Substitutions in a minibinder against a SocA-like antitoxin

The starting design is a helical minibinder of 63 residues that lays its first helix across the target, with support from its second and fourth helices and its C-terminal tail. The target is an antitoxin SocA-like Panacea domain-containing protein from Lachnospiraceae. All structures and binding effects described here are computed, not measured.

Target sequence: MIHNALDIAKYIINKCTLDEMPISDLQLQKILYFIQVNFIRQFNSPAFNNKMIAKQYGPVVSDVYAEYKIYGAMPICLLYDDVAEFTSEEKTVADWVIERCRSLNPWELVAKSHVPDGPWSKTKLESEIEMSLVRDYAINGIG

Starting design: MKISPEDGAVMVLYYMEENNPEMLLNFDADDPETKAFVLEKAEEFGAEDAEEVFRLMKEVLKR

Backbone model:
């Protein structure tokens, strides 16, 4: 179903903290983006409806950035009691994205979010990335 | 002691977002002032290779 992006961010942070592989906000933003792409691809439904803005360094969920920007480049080592409640199928996809993305260099993640003809590349900097672009990429793109 | 160029680049990026958003928005790797700024901040943040910080940002922030 549709979740709030901040609840998904807390899920991601929790998993990574418990796995002893905490992530930075930059990694978190890219993971959120790829979770969105993969939820549309696998379930024909977005994971969240929060706005994503096209920043120079890729898609950014503004609501999540506002919460975690204080950490700068530092790993976010937090544990939450209340996080996004995923179905078993949703958890499988989300965990796969998290594990795949956190093993990559954060700048490689940024580069992957900049793929030619992808949602970021088709959006004017500082503008909202339209859901239709994300959907088109999820259905027709490689990645 | 020293931080990796990858971590240094993230620190410079987030510093620019907070303090120099116009320079980040209009990031021009061929502008000597932009390069000097990145190198200076990378050094200040303790990056082990400020030139590599700049190279990473140049490569990834292309539009």
């Amino acid at each position: 179903m549709i979740h709030n992006a901040l609840d998904i961010a807390k899920y991601i942070i929790n998993k990574c903290t418990l796995d002893e592989m905490p992530i930075s906000d930059l990694q978190l933003q890219k993971i959120l983006y790829f979770i969105q792409v993969n939820f549309i691809r696998q379930f024909n439904s977005p994971a969240f409806n929060n706005k994503m803005i096209a920043k120079q360094y890729g898609p950014v969920v503004s609501d999540v950035y506002a919460e975690y920007k204080i950490y700068g480049a530092m790993p976010i080592c937090l544990l939450y009691d209340d996080v996004a409640e995923f179905t078993s199928e949703e958890k499988t996809v989300a965990d796969w994205v998290i594990e795949r993305c956190r093993s990559l260099n954060p700048w490689e993640l940024v580069a992957k979010s900049h793929v030619p003809d992808g949602p970021w590349s088709k959006t004017k900097l500082e503008s909202e990335i339209e859901m239709s672009l994300v959907r088109d990429y999820a259905i027709n793109g490689i990645g | 002691m020293k931080i990796s160029p990858e971590d240094g680049a993230v620190m410079v990026l987030y510093y620019m977002e907070e303090n120099n958003p116009e320079m980040l928005l209009n990031f021009d790797a061929d502008d000597p002032e932009t390069k000097a700024f990145v190198l200076e901040k990378a050094e200040e943040f303790g990056a082990e290779d400020a030139e590599e910080v700049f190279r990473l940002m140049k490569e990834v922030l292309k539009r």

On the binder's first helix, E6, A9, V10 and L13 gather around target W107, Y14 hydrogen-bonds to target D25 and the backbone of L26, and E17 forms a salt bridge with target K55. Binder L24 and L61 rest against target Q56 and Y57, while binder L25 and R63 reach target L125. Each variant is made from the current lead, the best design so far, and compared with it.

L61F, in the binder's tail, is predicted to bind more tightly. Leucine lies against target Q56 and Y57; phenylalanine keeps both contacts and also reaches W107, as binder L56 now does. The broader ring probably fills the space between the two target aromatics more completely. This variant becomes the current lead.

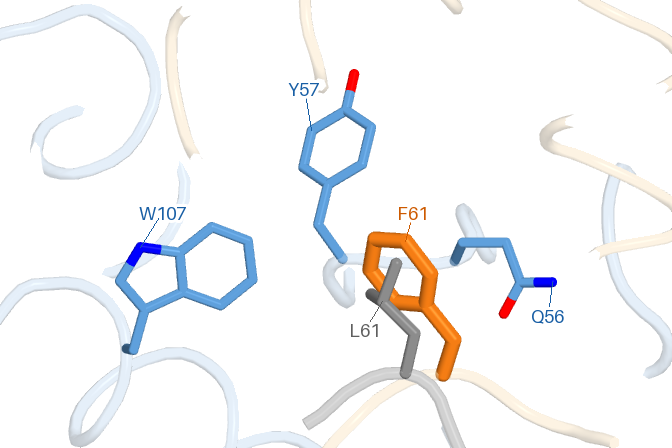
L61F beside target Q56, Y57 and W107, with the old side chain in gray, the new one in orange and target residues in blue. The close-ups each come from a single predicted structure, whose polar contacts are dashed; the text follows the consensus of the predictions, so the two can differ.

A9S, on the first helix, gives a predicted loss. Serine still touches target W107 and adds a hydrogen bond to it, but the backbone bond from binder E6 to W107 disappears. A hydroxyl is costly to strip of water, so a small nonpolar group may suit this spot better. Alanine stays.

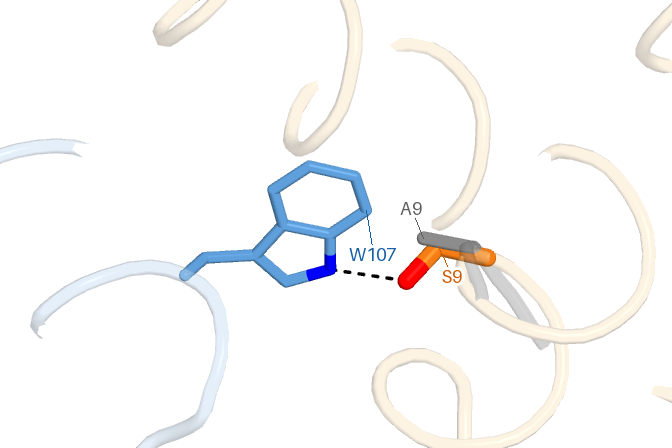
A9S next to target W107.

With M57I, on the fourth helix, the design is predicted to bind much more weakly. Methionine only grazes target W107 and isoleucine makes no lasting contact, which hardly explains so large an effect. Binder F61 also loses W107, so the branched side chain may disturb how the binder's own helices fit together.

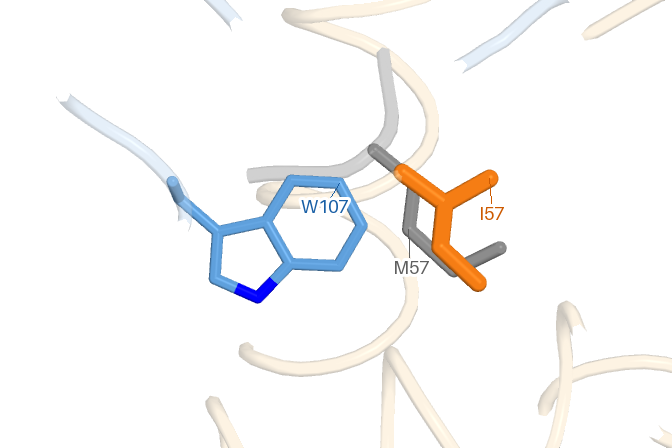
M57I and target W107.

V10I/L56I brings a predicted gain. On the first helix, I10 keeps valine's contacts with target L26, A73 and W107, and its extra carbon extends to P106. On the fourth, I56 sits against W107 as leucine did. Binder E18 also picks up a salt bridge to target K69 and a hydrogen bond to Y65. Fuller nonpolar packing is a plausible cause, though neither substitution can be credited alone. Both pass into the current lead.

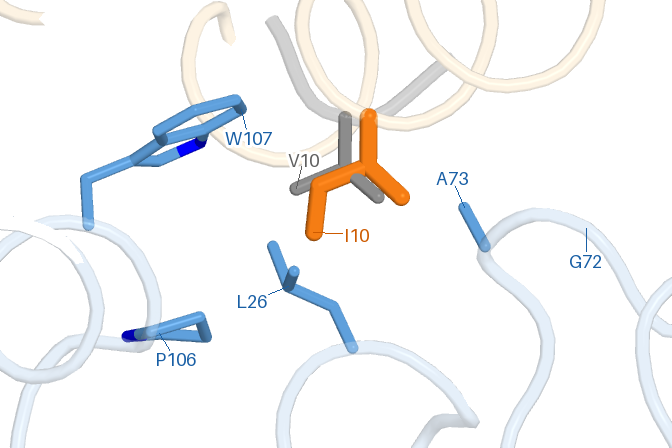
V10I among target L26, G72, A73, P106 and W107.

F61N is predicted to weaken binding. The small, polar asparagine keeps target Q56 but gives up Y57 and W107. This supports the idea that the position needs a large nonpolar surface, and phenylalanine remains.

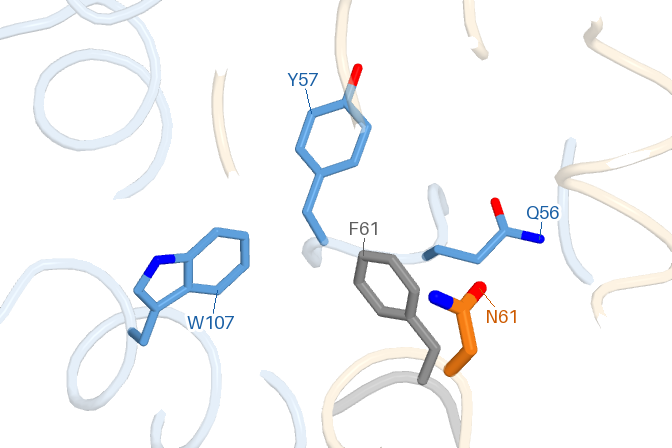
F61N with target Q56, Y57 and W107.

For E17D/I56L, the predicted loss is large. Position 56 returns to leucine and still touches target W107. Aspartate keeps the salt bridge to target K55 and hydrogen-bonds to Y57 and Y65, but it no longer packs against Y65 and lies near the like charge of E126. Either substitution could be responsible, and the added hydrogen bonds do not rescue the pair.

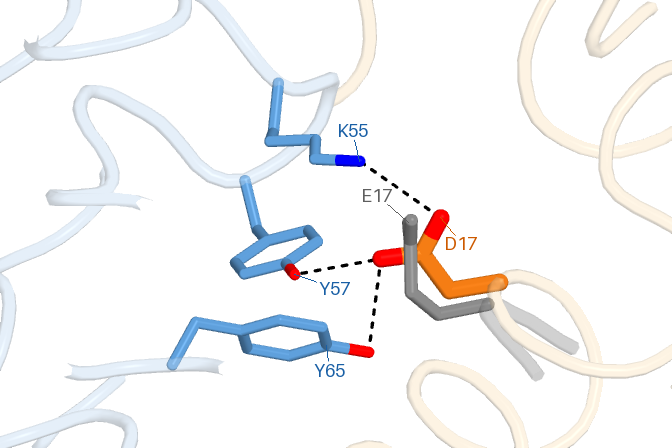
E17D near target K55, Y57 and Y65.

Y14L/E17M is predicted to bind far more weakly. It removes the tyrosine that bonds to target D25 and L26 together with the glutamate that pairs with K55. The variant cannot be placed reliably on the target, so its new contacts are unknown. Losing two polar anchors from the first helix at once may be the reason.

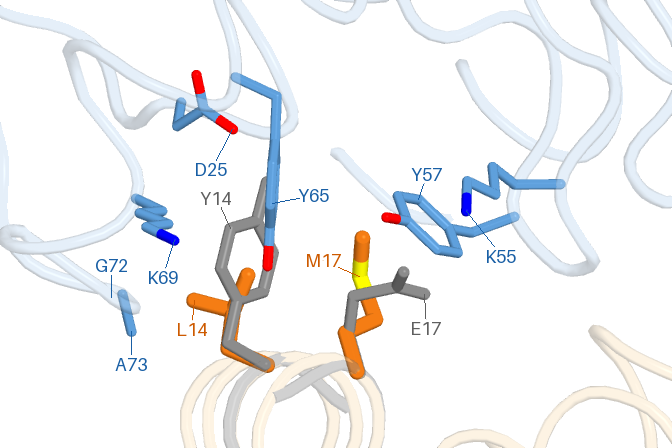
Y14L/E17M laid onto the earlier design's pose, with target D25, K55, Y57, Y65, K69, G72 and A73.

E17Q produces a predicted loss. Glutamine is about the size of glutamate and still leans on target Y65, but it is neutral and the salt bridge to K55 is gone. So close a comparison suggests that the charge itself contributes.

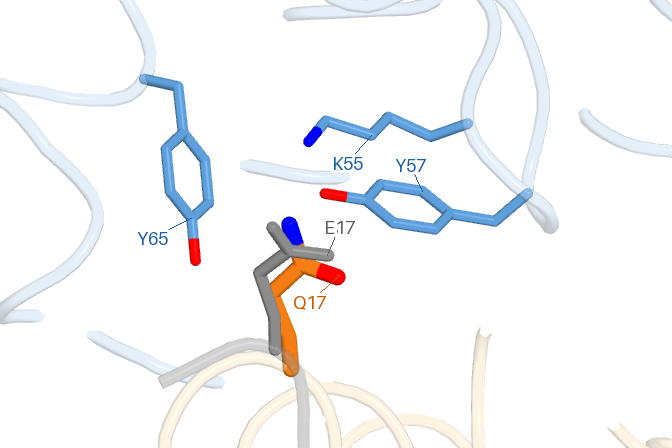
E17Q with target K55, Y57 and Y65.

E18D, next along the first helix, is also predicted to bind more weakly. Glutamate hydrogen-bonds to target Y65 and pairs with K69, whereas aspartate scarcely reaches either. It has the same charge but is one carbon shorter, so length appears to matter here.

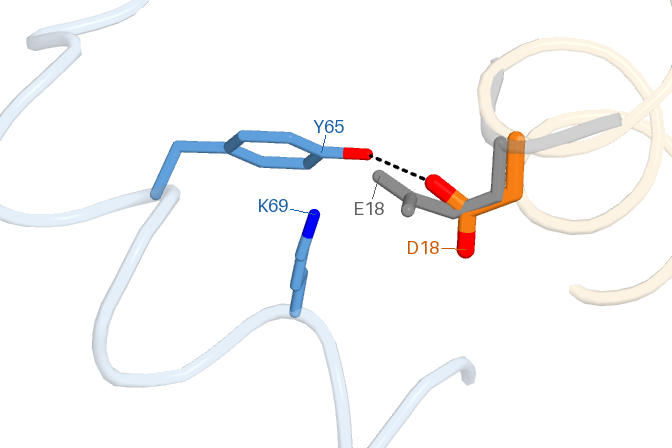
E18D facing target Y65 and K69.

E6L/E17G leads to a large predicted loss. Leucine preserves the backbone hydrogen bond and packing with target W107 and adds contact with N105. Glycine loses both K55 and Y65, and it also tends to destabilize helices. That makes position 17 the likelier cause, though this pair alone cannot settle it.

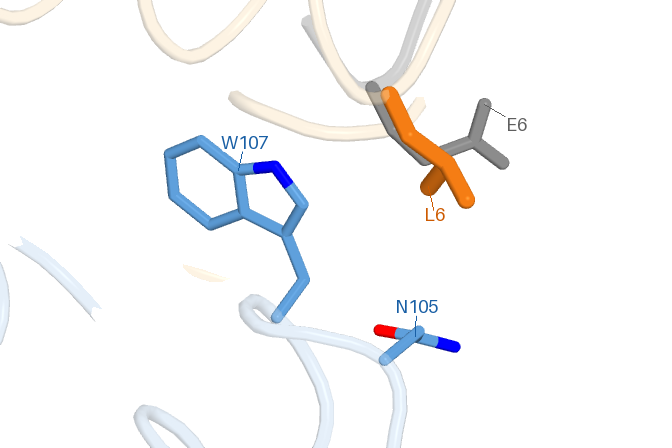
E6L beside target N105 and W107.

Predicted binding is weaker with E18I. Isoleucine can form neither the hydrogen bond to target Y65 nor the salt bridge to K69, and it finds no stable contact in exchange. Binder Y14 slips off Y65 as well.

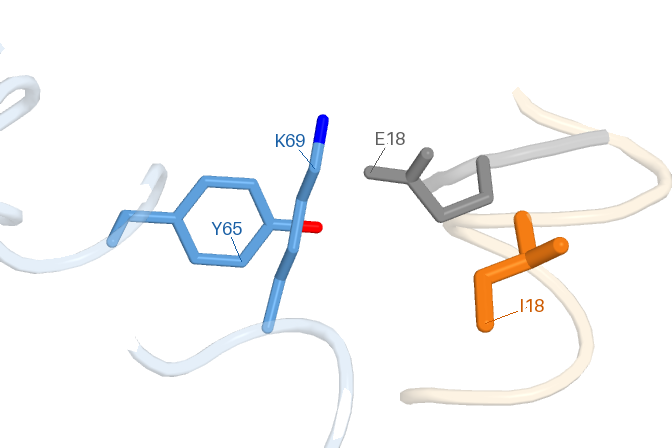
E18I with target Y65 and K69.

E6L on its own leaves predicted binding about the same. The hydrogen bond to target W107 uses the binder's backbone, so it survives, and the added contact with N105 brings no clear benefit. This points to glycine as the source of the loss in E6L/E17G. The current lead keeps E6.

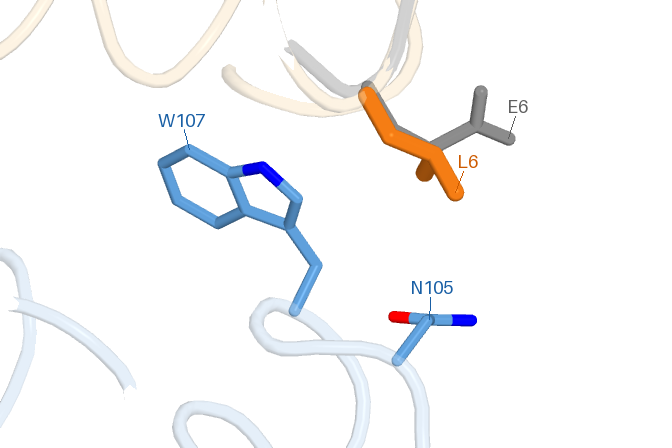
E6L and target N105 and W107.

L25F, on the second helix, makes little predicted difference. Like leucine, phenylalanine bonds through its backbone to target Q56 and rests on L125 and E126. The ring finds no new partner, which may be why extra bulk earns nothing. Leucine is retained.

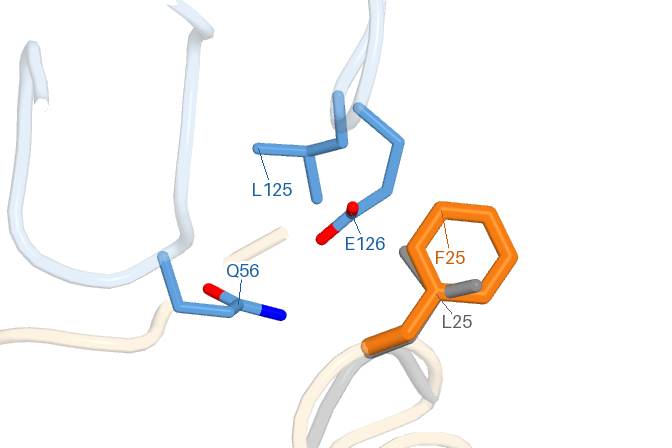
L25F with target Q56, L125 and E126.

Y14L by itself is predicted to bind much more weakly. Tyrosine hydrogen-bonds to target D25 and the L26 backbone while packing against D25, Y65 and G72. Leucine holds only G72, and binder E18 loses its bond to Y65. The site seems to need both the reach of the ring and the hydroxyl at its tip.

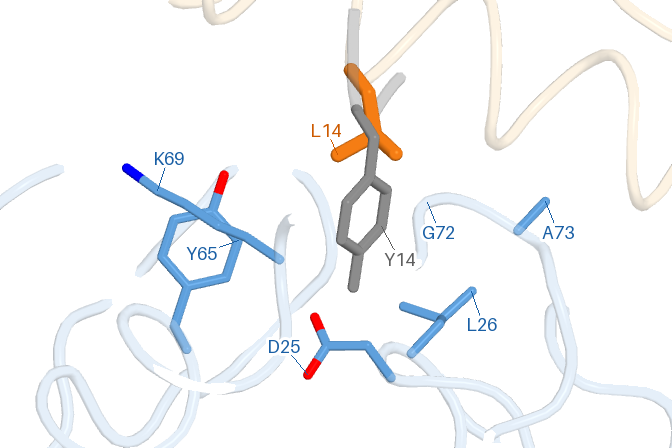
Y14L among target D25, L26, Y65, K69, G72 and A73.

E18L comes out as a predicted loss. As with isoleucine, the links to target Y65 and K69 vanish and nothing steady replaces them. Leucine is comfortable in helices, so the missing carboxylate is a better explanation than helix strain.

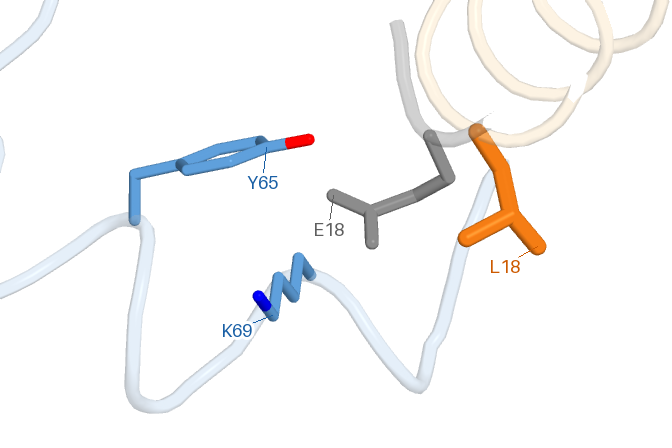
E18L opposite target Y65 and K69.

The pair E18Y/L24A is predicted to bind far more weakly. Tyrosine fails to take over glutamate's contacts with target Y65 and K69. On the second helix, alanine only brushes target Q56, where leucine packed and made a backbone hydrogen bond, and binder L25 loses target L125. Two parts of the interface are thinned at once, and their shares cannot be separated.

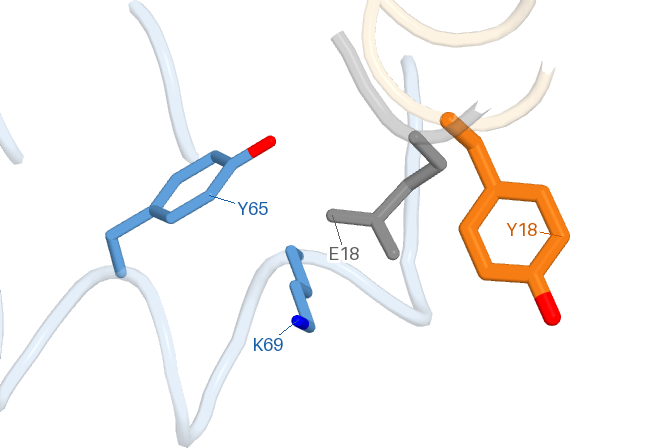
E18Y with target Y65 and K69.

E17K/L25I yields a predicted loss. Lysine packs on target Y57 and Y65 and hydrogen-bonds to Y57, but it cannot pair with the positive K55. Isoleucine keeps target Q56 and E126 while losing L125, and binder E18 loses its bond to Y65. The result fits a preference for glutamate at 17, although L25I may contribute.

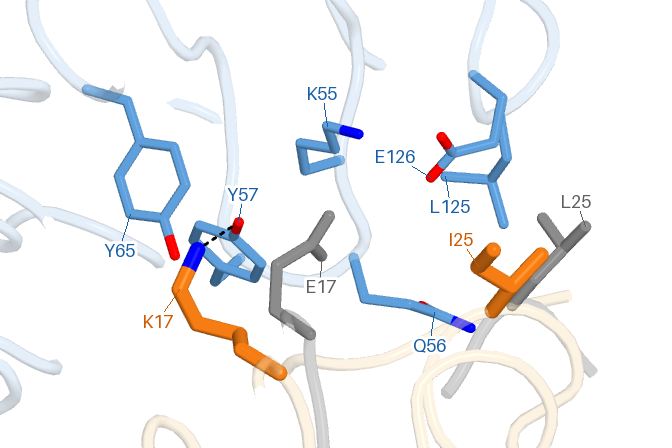
E17K/L25I with target K55, Q56, Y57, Y65, L125 and E126.

M11N, on the first helix, is predicted to bind more tightly. In the current lead, methionine makes only glancing contact with target A73. Asparagine hydrogen-bonds to that residue's backbone, and binder D7 now packs against it too. Loops often leave backbone groups exposed, and a short amide seems well suited to meeting this one. The variant becomes the current lead.

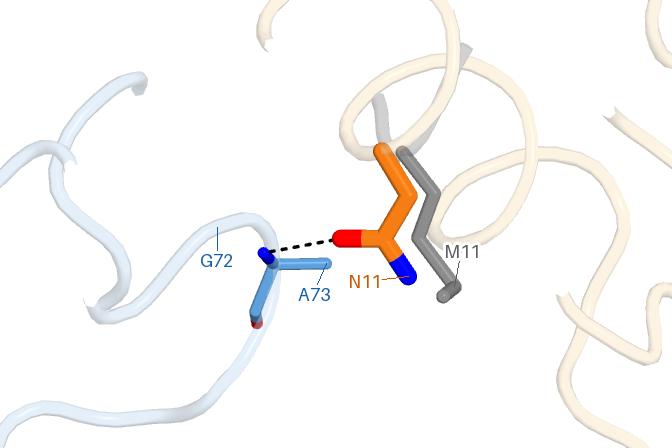
M11N beside target G72 and A73.

F27M, in a binder loop, gives a predicted loss. Both side chains merely skim target Q56, so their own contacts do not explain it. Binder L24 stops packing on Q56, which hints that phenylalanine helps hold the second helix in place. F27 stays.

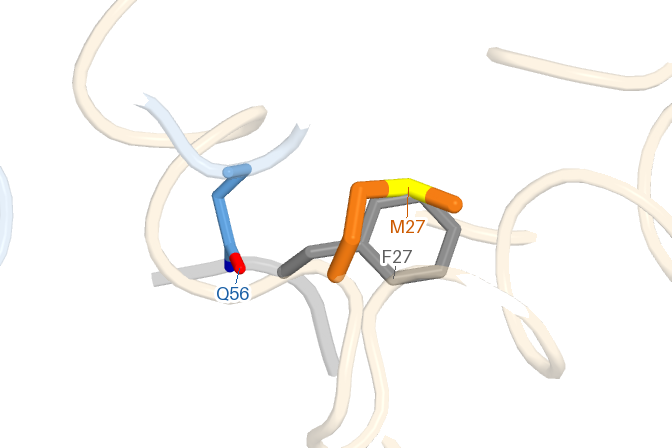
F27M near target Q56.

The best design overall carries V10I/M11N/L56I/L61F. It is predicted to bind much more tightly than the starting design, and its interface is modelled with confidence.

Final design: MKISPEDGAINVLYYMEENNPEMLLNFDADDPETKAFVLEKAEEFGAEDAEEVFRIMKEVFKR

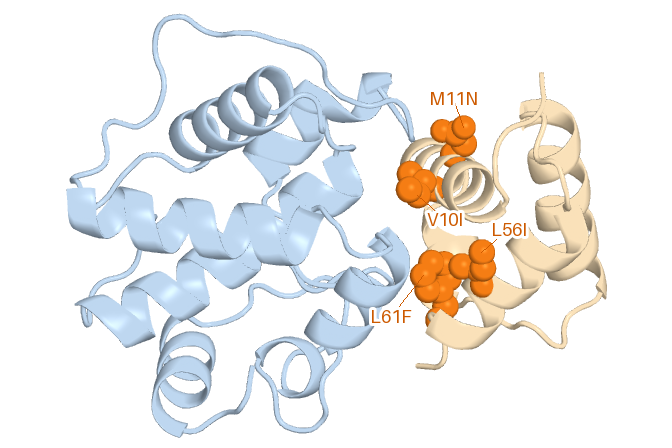
The final complex, with the target in pale blue, the binder in pale orange and the side chains that differ from the start as orange spheres.

The predictions favor a binder that surrounds target W107 with nonpolar side chains: alanine at 9, phenylalanine at 61 bridging to target Y57, and isoleucines at 10 and 56, which were favored as a pair. Binder L13 and V60 complete this patch but were not varied. Beside it, the predictions favor specific polar partners: tyrosine at 14 for target D25 and the L26 backbone, asparagine at 11 for the A73 backbone, and glutamates at 17 and 18 for K55, Y65 and K69.

Binder positions 6 and 25 tolerate leucine and phenylalanine, respectively, without predicted benefit. The changes to avoid are small polar residues at 9 or 61, loss of the tyrosine at 14, and shortening or neutralizing the glutamates at 17 and 18. Binder M57 and F27 are also best kept, since replacing either is predicted to weaken binding even though they hardly meet the target.